The target is the Tyr recombinase domain of Corynebacterium glutamicum XerD: HLPDTLSINEVALLIDAIPHSDIATPVDLRDRALVELLYGTGARISEAIGLAVDDVSEMPEVLRITGKGSKQRIVPFGSMAQQAVREYLVRARPALSKGKSHALFLNQRGGPLSRQSAWAVLKKTVERAGLDKDISPHTLRHSFATHLLEGGADVRVVQELLGHSSVTTTQIYTHITADSLREVWR

The starting design is a 94-residue minibinder of three helices: RRRRRRLEEEVIRFALSFLQFAAFAKAAKKEGALPNKKRRIKDNIEWMKKRVKKLKRRLRRVRDDDDDDDDDDEELEALEEILEAIEEILERMQ

Predicted complex (target, then binder):
């Protein structure tokens, strides 16, 4: 059975449930960046926690994700995820860091955030948001895919972004034109 | 050129990121009386506008490097039109 997805409104509630602005703790800013990045890229939890600071530090337009079998793929690094990651890097990561780890996401001891802890972050955030849903470690990734399809993205492009297949450059670009973009937002 | 192919990929991936954001912004508008995340959406619009300008500048630099290749101008024009459409939509979202 496929894991449940969250609606766009439920994703908004999830993200808004994490404290932000001046009252956010370093852990809150980390958790926000993690959730935003998972949703904004479609990355697996294991892929997200495997990122290093150097992968994101210049806020590139695309992010290189290393997946199963050390295979890499290029995903969009969404601007909302970029903003959350930048805020984490500036306001939070220095407070968590002990100078030892290159990992993007740190635990409170300054080491790399584990997959188990990242999953716990997601579960706690869903509970905090008041969402009465059974989620899985892939819920945000599947929500990413569903929402891109609803926005008009080609299914084969979405499959490549998820790391499921190779898609030619031509197939990626068949549905993205100036006219098609204008239709999305009449 | 290799630089052209990388920039093409970045523009298209940026457009995908824009589609995701547009879907998010539409859903936020449809919530009715629920608190709207207008500030967050507004900040993201400004962030994306800056990215559009950066990508447009990079496209112009690539065109300057390969000015003698008329066959590739159609592809660059298509990418510029995508960025123009995104910029126009971002203005309307405000």
């Amino acid at each position: 059975h496929l894991p449940d997805t969250l609606s766009i409104n439920e994703v908004a509630l999830l993200i808004d449930a994490i404290p932000h602005s001046d009252i956010a703790t370093p852990v809150d800013l980390r958790d926000r960046a993690l959730v935003e990045l998972l949703y904004g890229t479609g990355a697996r939890i294991s892929e997200a926690i495997g990122l290093a600071v150097d992968d994101v530090s210049e806020m590139p337009e695309v992010l290189r994700i290393t997946g199963k079998g050390s295979k890499q793929r290029i995903v969009p690094f969404g601007s909302m995820a970029q903003q959350a990651v930048r805020e984490y890097l500036v306001r939070a990561r220095p407070a968590l860091s002990k100078g030892k780890s290159h990992a993007l996401f740190l635990n409170q001891r300054g080491g790399p955030l584990s997959r188990q802890s990242a999953w716990a972050v997601l579960k706690k955030t869903v509970e905090r948001a008041g969402l009465d849903k059974d989620i899985s470690p892939h819920t945000l990734r599947h929500s990413f895919a569903t929402h891109l399809l609803e926005g008009g993205a080609d299914v084969r492009v979405v499959q490549e972004l998820l790391g499921h297949s190779s898609v030619t450059t031509t197939q990626i670009y068949t549905h993205i034109t100036a006219d098609s973009l204008r239709e999305v937002w009449r | 050129r290799r630089r052209r192919r990388r920039l093409e990929e970045e523009v298209i991936r940026f457009a995908l990121s824009f589609l995701q954001f547009a879907a998010f912004a539409k859903a936020a508008k449809k919530e009715g009386a629920l608190p709207n995340k207008k500030r967050r959406i507004k900040d993201n619009i400004e962030w994306m506008k800056k990215r559009v300008k950066k990508l447009k500048r990079r496209l112009r630099r690539v065109r300057d490097d390969d000015d003698d290749d008329d066959d590739d101008d159609e592809e660059l024009e298509a990418l510029e039109e995508i960025l123009e459409a995104i910029e126009e939509i971002l203005e309307r979202m405000q």

The binder's first helix crosses a largely nonpolar target surface that includes P76, L161 and Y173. Its second lies along the target's S79, M80 and Q83, between the acidic D16, E36 and E61, and its third meets the target's L181, R182 and W185. All structures and binding effects described here are computed estimates that await experimental confirmation. Each step makes one or two swaps in the working design, the best binder so far.

The first step pairs E10Y with A23E in helix 1. E10 rests on the target's E61 and V62, while A23 grazes target I8. In this model, the pair appears to leave binding about the same. Y10 keeps only V62, and E23 reaches the target's I8 and G151. Gains and losses may offset each other, and the starting design stays.

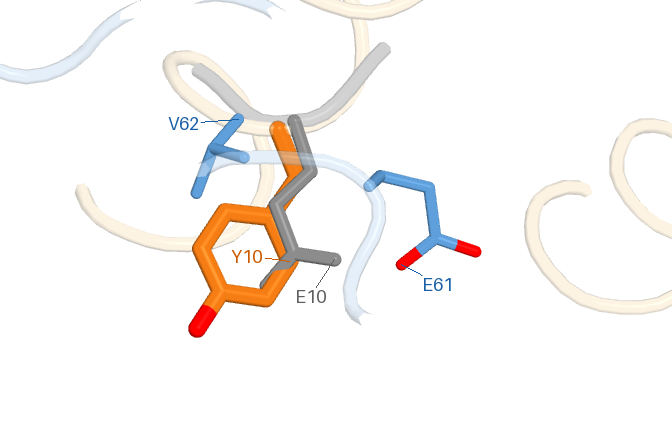
E10Y beside target E61 and V62, with the old side chain gray, the new one orange and target residues blue. The close-ups each come from a single predicted structure, whose polar contacts are dashed; the text follows the consensus of the predictions, so the two can differ.

Next come K29A and R51E. K29 in helix 1 lies on target W185, and R51 in helix 2 forms a salt bridge with target E61 and hydrogen bonds to the target's Q82 and M59 backbone. This binder is predicted to bind more weakly than the working design, and it cannot be placed reliably. A carboxylate facing E61 would plausibly turn attraction into repulsion, though shortening the lysine may also cost something.

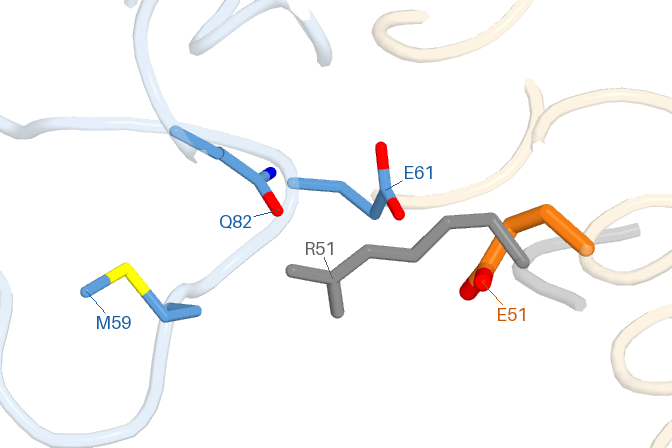
R51E with target M59, E61 and Q82.

I86D alters a helix 3 isoleucine that sits against target L181. With this swap, predicted binding gets far worse, and no dependable pose emerges. The likely cause is that aspartate must shed water to lie against leucine and receives no polar partner in return. It may also destabilize the helix.

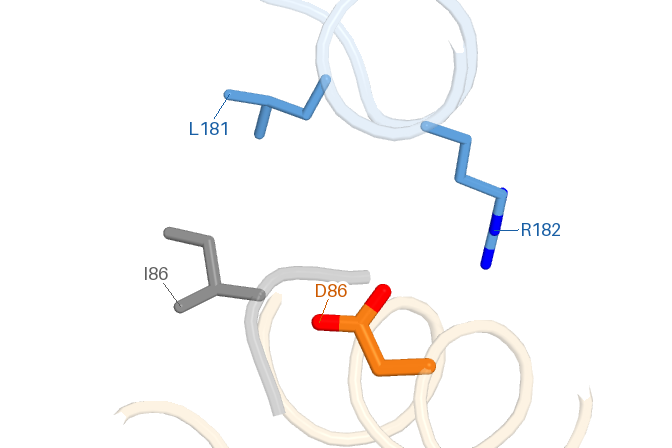
I86D laid onto the earlier pose, near target L181 and R182.

Q20M and K54Y are tried together. Q20 in helix 1 touches target Y39 and hydrogen bonds to its backbone, while K54 in helix 2 only brushes target E61. The modelled binder appears no better or worse. Its pose shifts, with M20 among the target's P76, L148, V157 and L161 and Y54 without a lasting partner. Nonpolar packing perhaps makes up for the lost hydrogen bond.

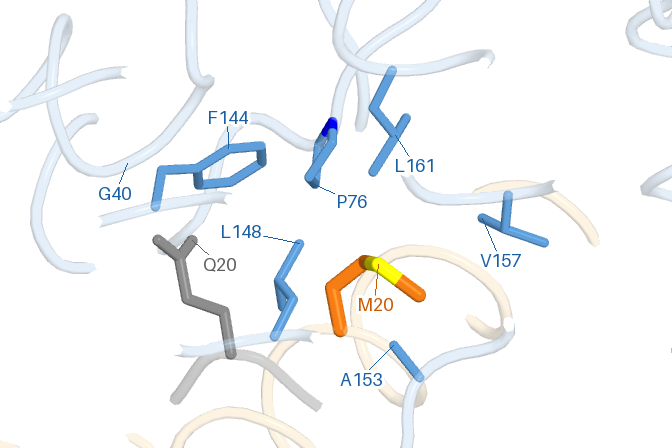
Q20M among target residues including P76, L148, V157 and L161.

The next step combines R40L and I89L. R40 in helix 2 forms a salt bridge with target E36, close to the like charge of target R32. I89 in helix 3 touches the target's L181 and W185. This binder is expected to bind more weakly than the working design. L89 keeps both partners and adds target R182, whereas L40 merely skims target D16, so the missing salt bridge is the likelier cause.

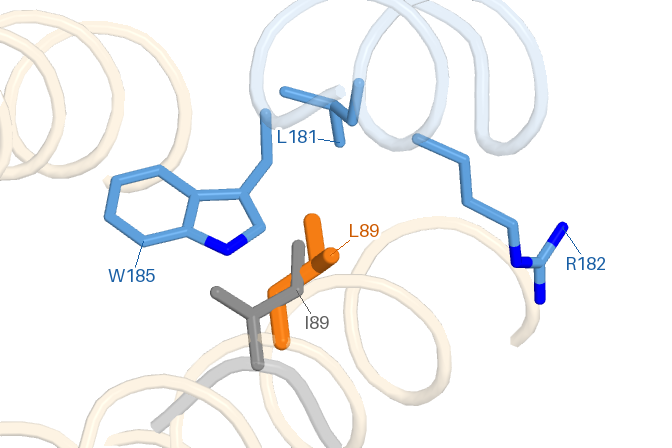
I89L with target L181, R182 and W185.

A27T enlarges a helix 1 alanine that touches target I8. Here computed binding stays about where it was. T27 retains I8, meets the target's H147 and E150, and hydrogen bonds to the target backbone at H147 and G151. Other contacts disappear, including the bond from binder R51 to target M59, which may explain why the new ones bring no net benefit.

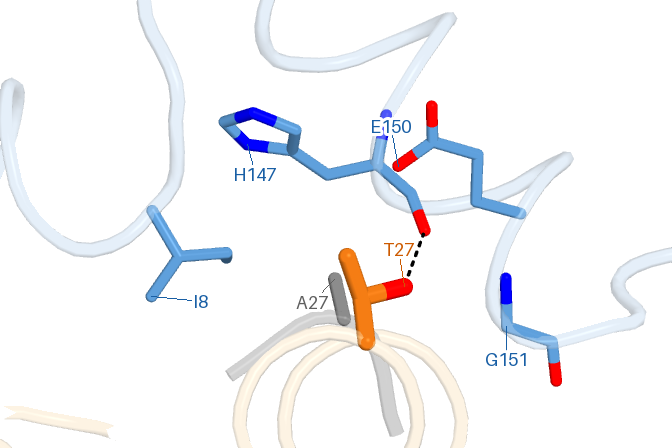
A27T with target I8, H147, E150 and G151, the old binder laid onto the new pose.

L55R replaces a helix 2 leucine that leans on target E61. In this model, the swap leaves the binder far worse at binding, with no trustworthy placement on the target. The contacts do not explain this, since arginine could in principle pair with glutamate. The leucine may help hold the binder's own helices together.

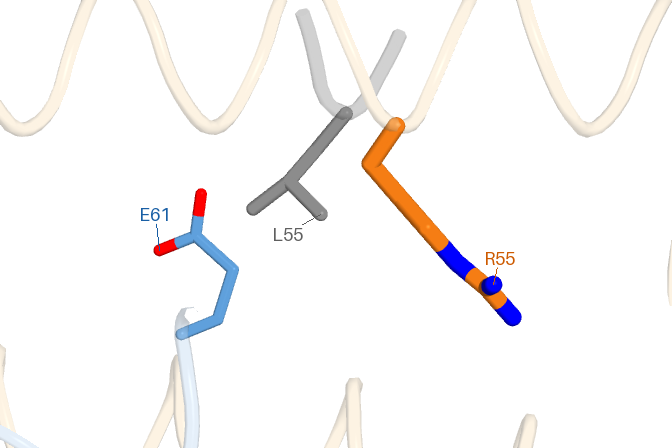
L55R laid onto the earlier pose, beside target E61.

N44F is paired with I82L. N44 in helix 2 hydrogen bonds to the target's S79, Q83 and M80 backbone, and I82 in helix 3 sits against the target's I176, T177 and L181. The variant is predicted to bind about as strongly as the working design. Both new residues keep the same neighbors, F44 through packing alone, which suggests that the asparagine's hydrogen bonds are replaceable.

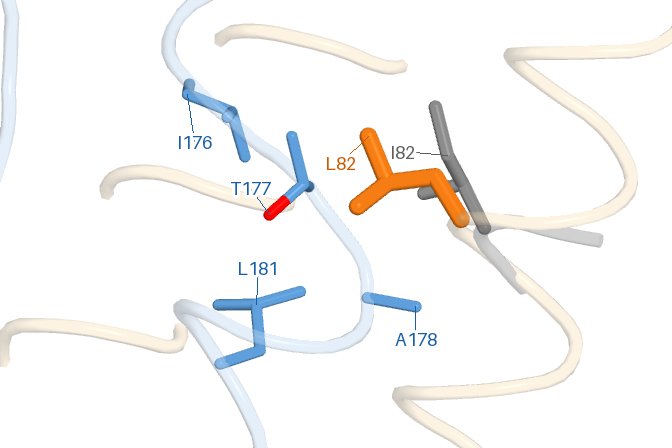
I82L with target I176, T177, A178 and L181.

E10V and N44Q revisit the glutamate that touches target E61 and V62 and the asparagine bonded to target S79, M80 and Q83. With these swaps, modelled binding is essentially unchanged. V10 scarcely reaches E61, and Q44 confines its packing and hydrogen bonds to S79. Both positions seem tolerant, and the starting sequence remains the working design.

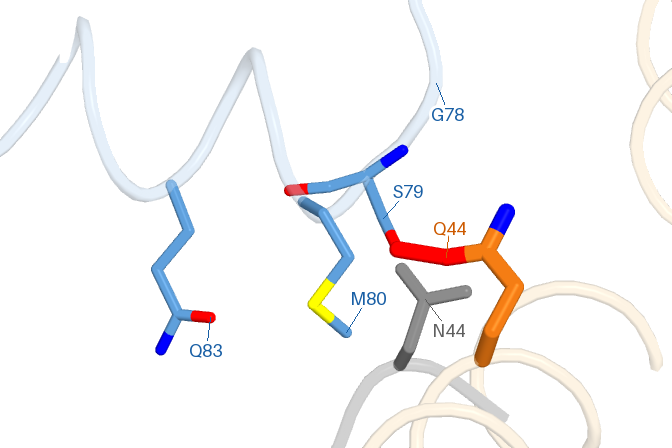
N44Q with target G78, S79, M80 and Q83.

R40N and E88Y each replace a salt-bridging residue: R40 pairs with target E36, and E88 in helix 3 with target R182. In the model, the binder appears far worse at binding and finds no convincing pose. Neither neutral replacement can form an ion pair, a probable reason, although their separate costs are unknown.

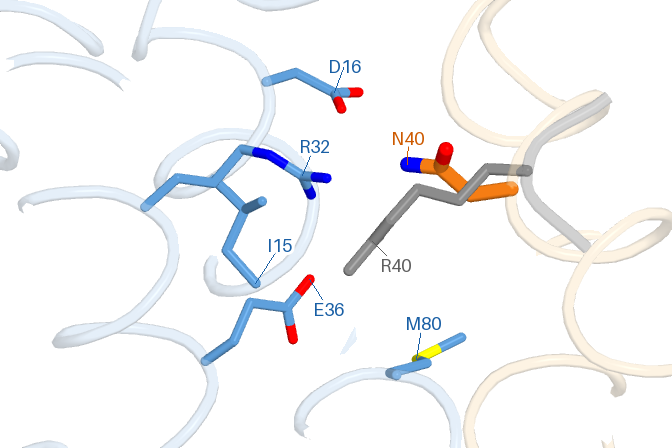
R40N with target I15, D16, R32, E36 and M80.

E75Q and R92E both fall in helix 3. E75 has no stable target partner, and R92 just brushes target W185. This binder is predicted to bind more strongly and becomes the working design. Q75 now lies against target Y173, and E92 forms a salt bridge with target R182. Either could account for the gain, as both put previously idle positions to use.

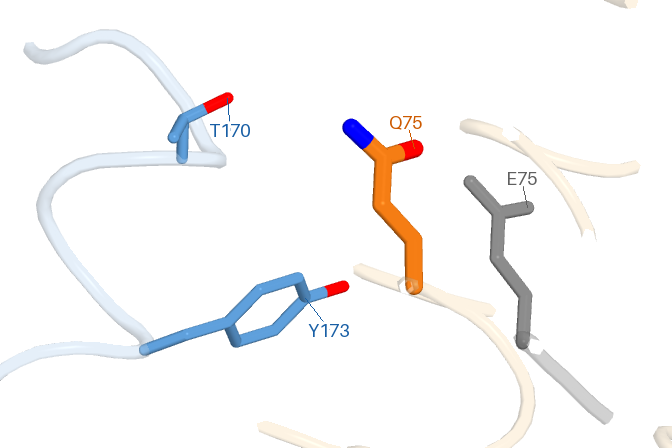
E75Q with target T170 and Y173.

D43F changes a helix 2 aspartate that hardly reaches target Q83. With this swap, predicted binding gets far better, and it is carried forward. F43 spreads across the target's S79, M80 and Q83. The pose shifts, and binder Q20 gains a hydrogen bond to the backbone of target G40. The ring probably buries surface around the methionine that a short, charged side chain covers poorly.

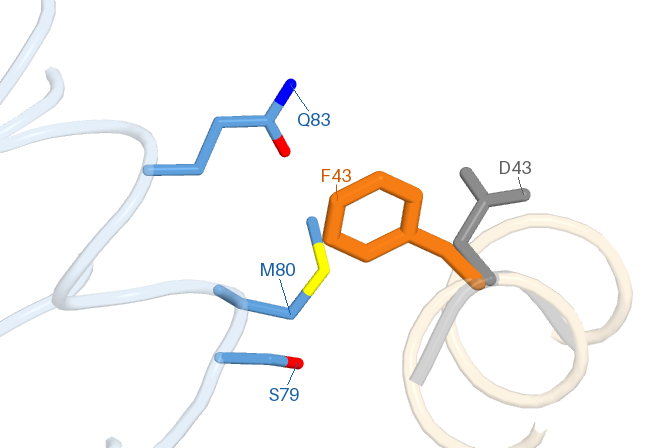
D43F with target S79, M80 and Q83, the old binder laid onto the new pose.

I12L and Q20I follow in helix 1. I12 touches target Y173, while Q20 bonds to target G40 and nestles among the target's P76, F144 and L148. In this model, the pair appears to weaken binding. L12 keeps Y173, and I20 touches the target's P76, L148 and L161 but cannot make the hydrogen bond. Since methionine is tolerated here in the earlier design, isoleucine's branched shape or the newer pose may matter as much as polarity.

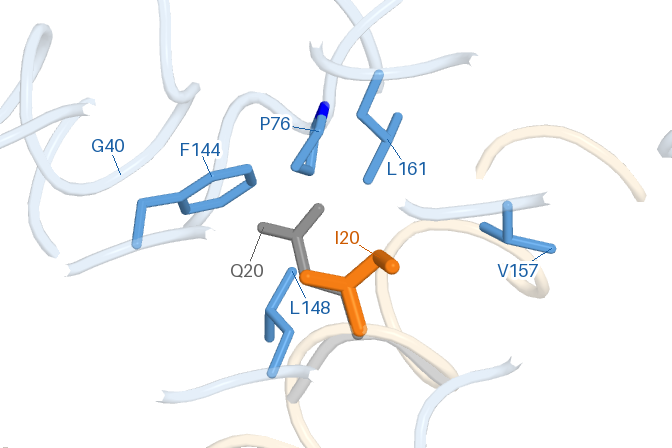
Q20I among target residues including G40, P76, F144 and L148.

A27T returns, now with N36K. A27 at this stage touches target E150, and N36 in helix 2 hydrogen bonds to target D16. The variant is computed to bind more weakly than the working design. T27 again bonds to the target backbone at H147 and G151, and K36 forms a salt bridge with D16. These favorable-looking contacts do not explain the decline. The earlier neutral result for A27T casts some suspicion on the lysine, though the background differs.

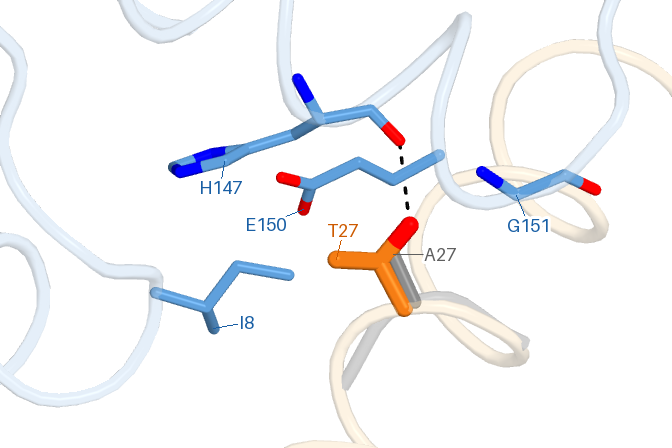
A27T with target I8, H147, E150 and G151.

L34F and M93I alter two nonpolar contacts. L34, in the loop after helix 1, rests on the target's N9 and L13, and M93 in helix 3 on target W185. Here predicted binding gets worse. I93 still reaches W185, but the pose shifts and F34 has no steady hold on the target. The rigid ring may fit poorly where leucine sits.

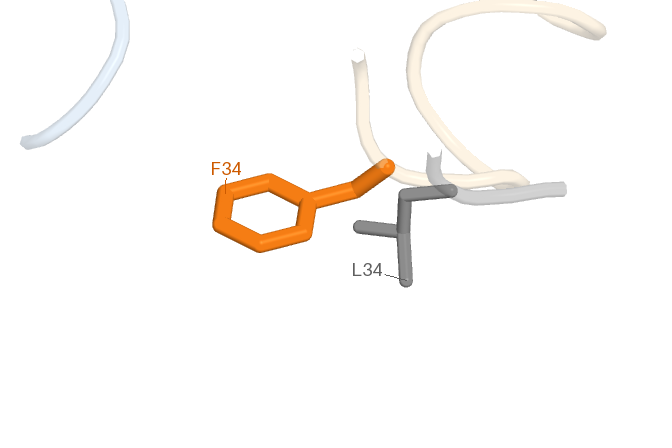
L34F, with the old binder laid onto the new pose and no target residue near enough to draw.

K26E comes with W47F. K26 in helix 1 touches the target's G151 and W185 and hydrogen bonds to its V184 backbone, while W47 in helix 2 covers the target's S79 and Q82. The modelled binder appears far worse at binding. E26 retains only G151, F47 retains only S79, and binder A25 also loses W185. Glutamate cannot donate the lysine's hydrogen bond and the smaller ring covers less surface, so both may contribute.

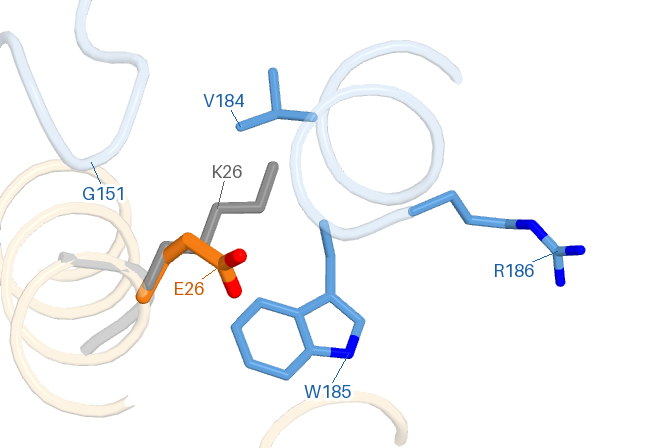
K26E with target G151, V184, W185 and R186.

I12L is tried again, with F24I in the same helix. I12 touches target Y173, and F24 the target's I8 and Y39. This binder is predicted to bind more strongly than the working design, and both swaps are kept. L12 stays on Y173, while I24 takes up different target partners, H147 and L148. A better fit there is a plausible reason, but neither swap is tested alone.

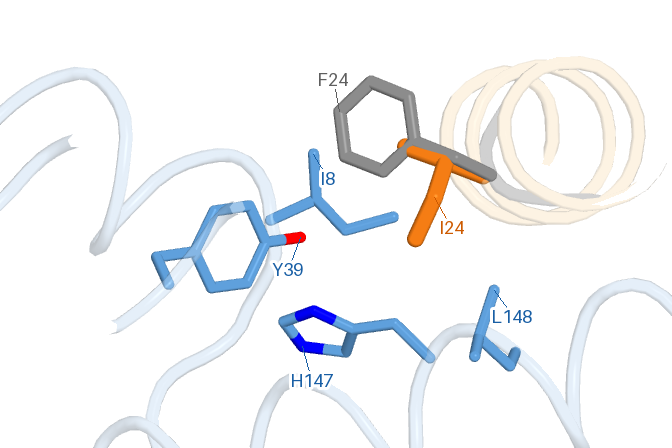
F24I with target I8, Y39, H147 and L148.

The best design overall carries I12L, F24I, D43F, E75Q and R92E: RRRRRRLEEEVLRFALSFLQFAAIAKAAKKEGALPNKKRRIKFNIEWMKKRVKKLKRRLRRVRDDDDDDDDDDEQLEALEEILEAIEEILEEMQ

It is predicted to bind far better than the starting design, and its interface is modelled with confidence.

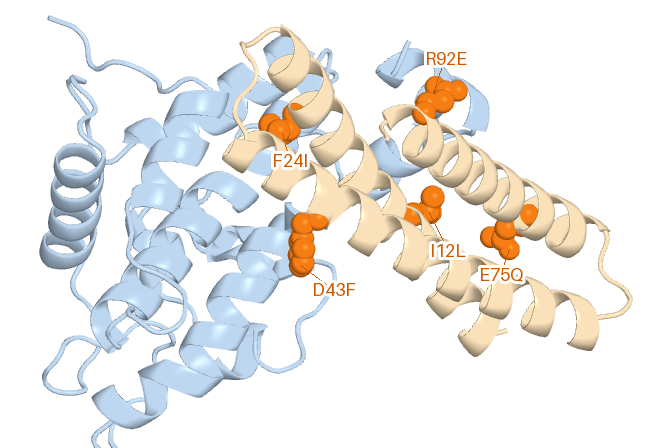
The final complex, with the target pale blue, the binder pale orange and the changed side chains as orange spheres.

The predictions favor a binder that covers this target's nonpolar patches with side chains of suitable shape. The clearest case is phenylalanine at binder position 43, over the target's S79, M80 and Q83. The binder's F18, L19, I86, I89 and M93 cover target L181 and W185, while aliphatic residues at binder positions 12, 24 and 34 meet target Y173, L148 and L13, respectively.

Around this packing, the favored design matches charges and bonds to exposed backbone. Binder R40 and R51 face target E36 and E61, binder E88 faces target R182, and binder Q20 and K26 reach the target backbone at G40 and V184. Support for these comes from paired swaps and is less certain. Binder Q75 and E92 are favored as a pair, although their contacts do not persist in the final model, and binder positions 10 and 44 accept varied side chains.

The predictions argue most directly against aspartate at binder position 86 and arginine at 55. They also discourage removing the charges at 26, 40, 51 and 88, or placing isoleucine at 20 or phenylalanine at 34. An added hydrogen bond or salt bridge does not by itself ensure better predicted binding.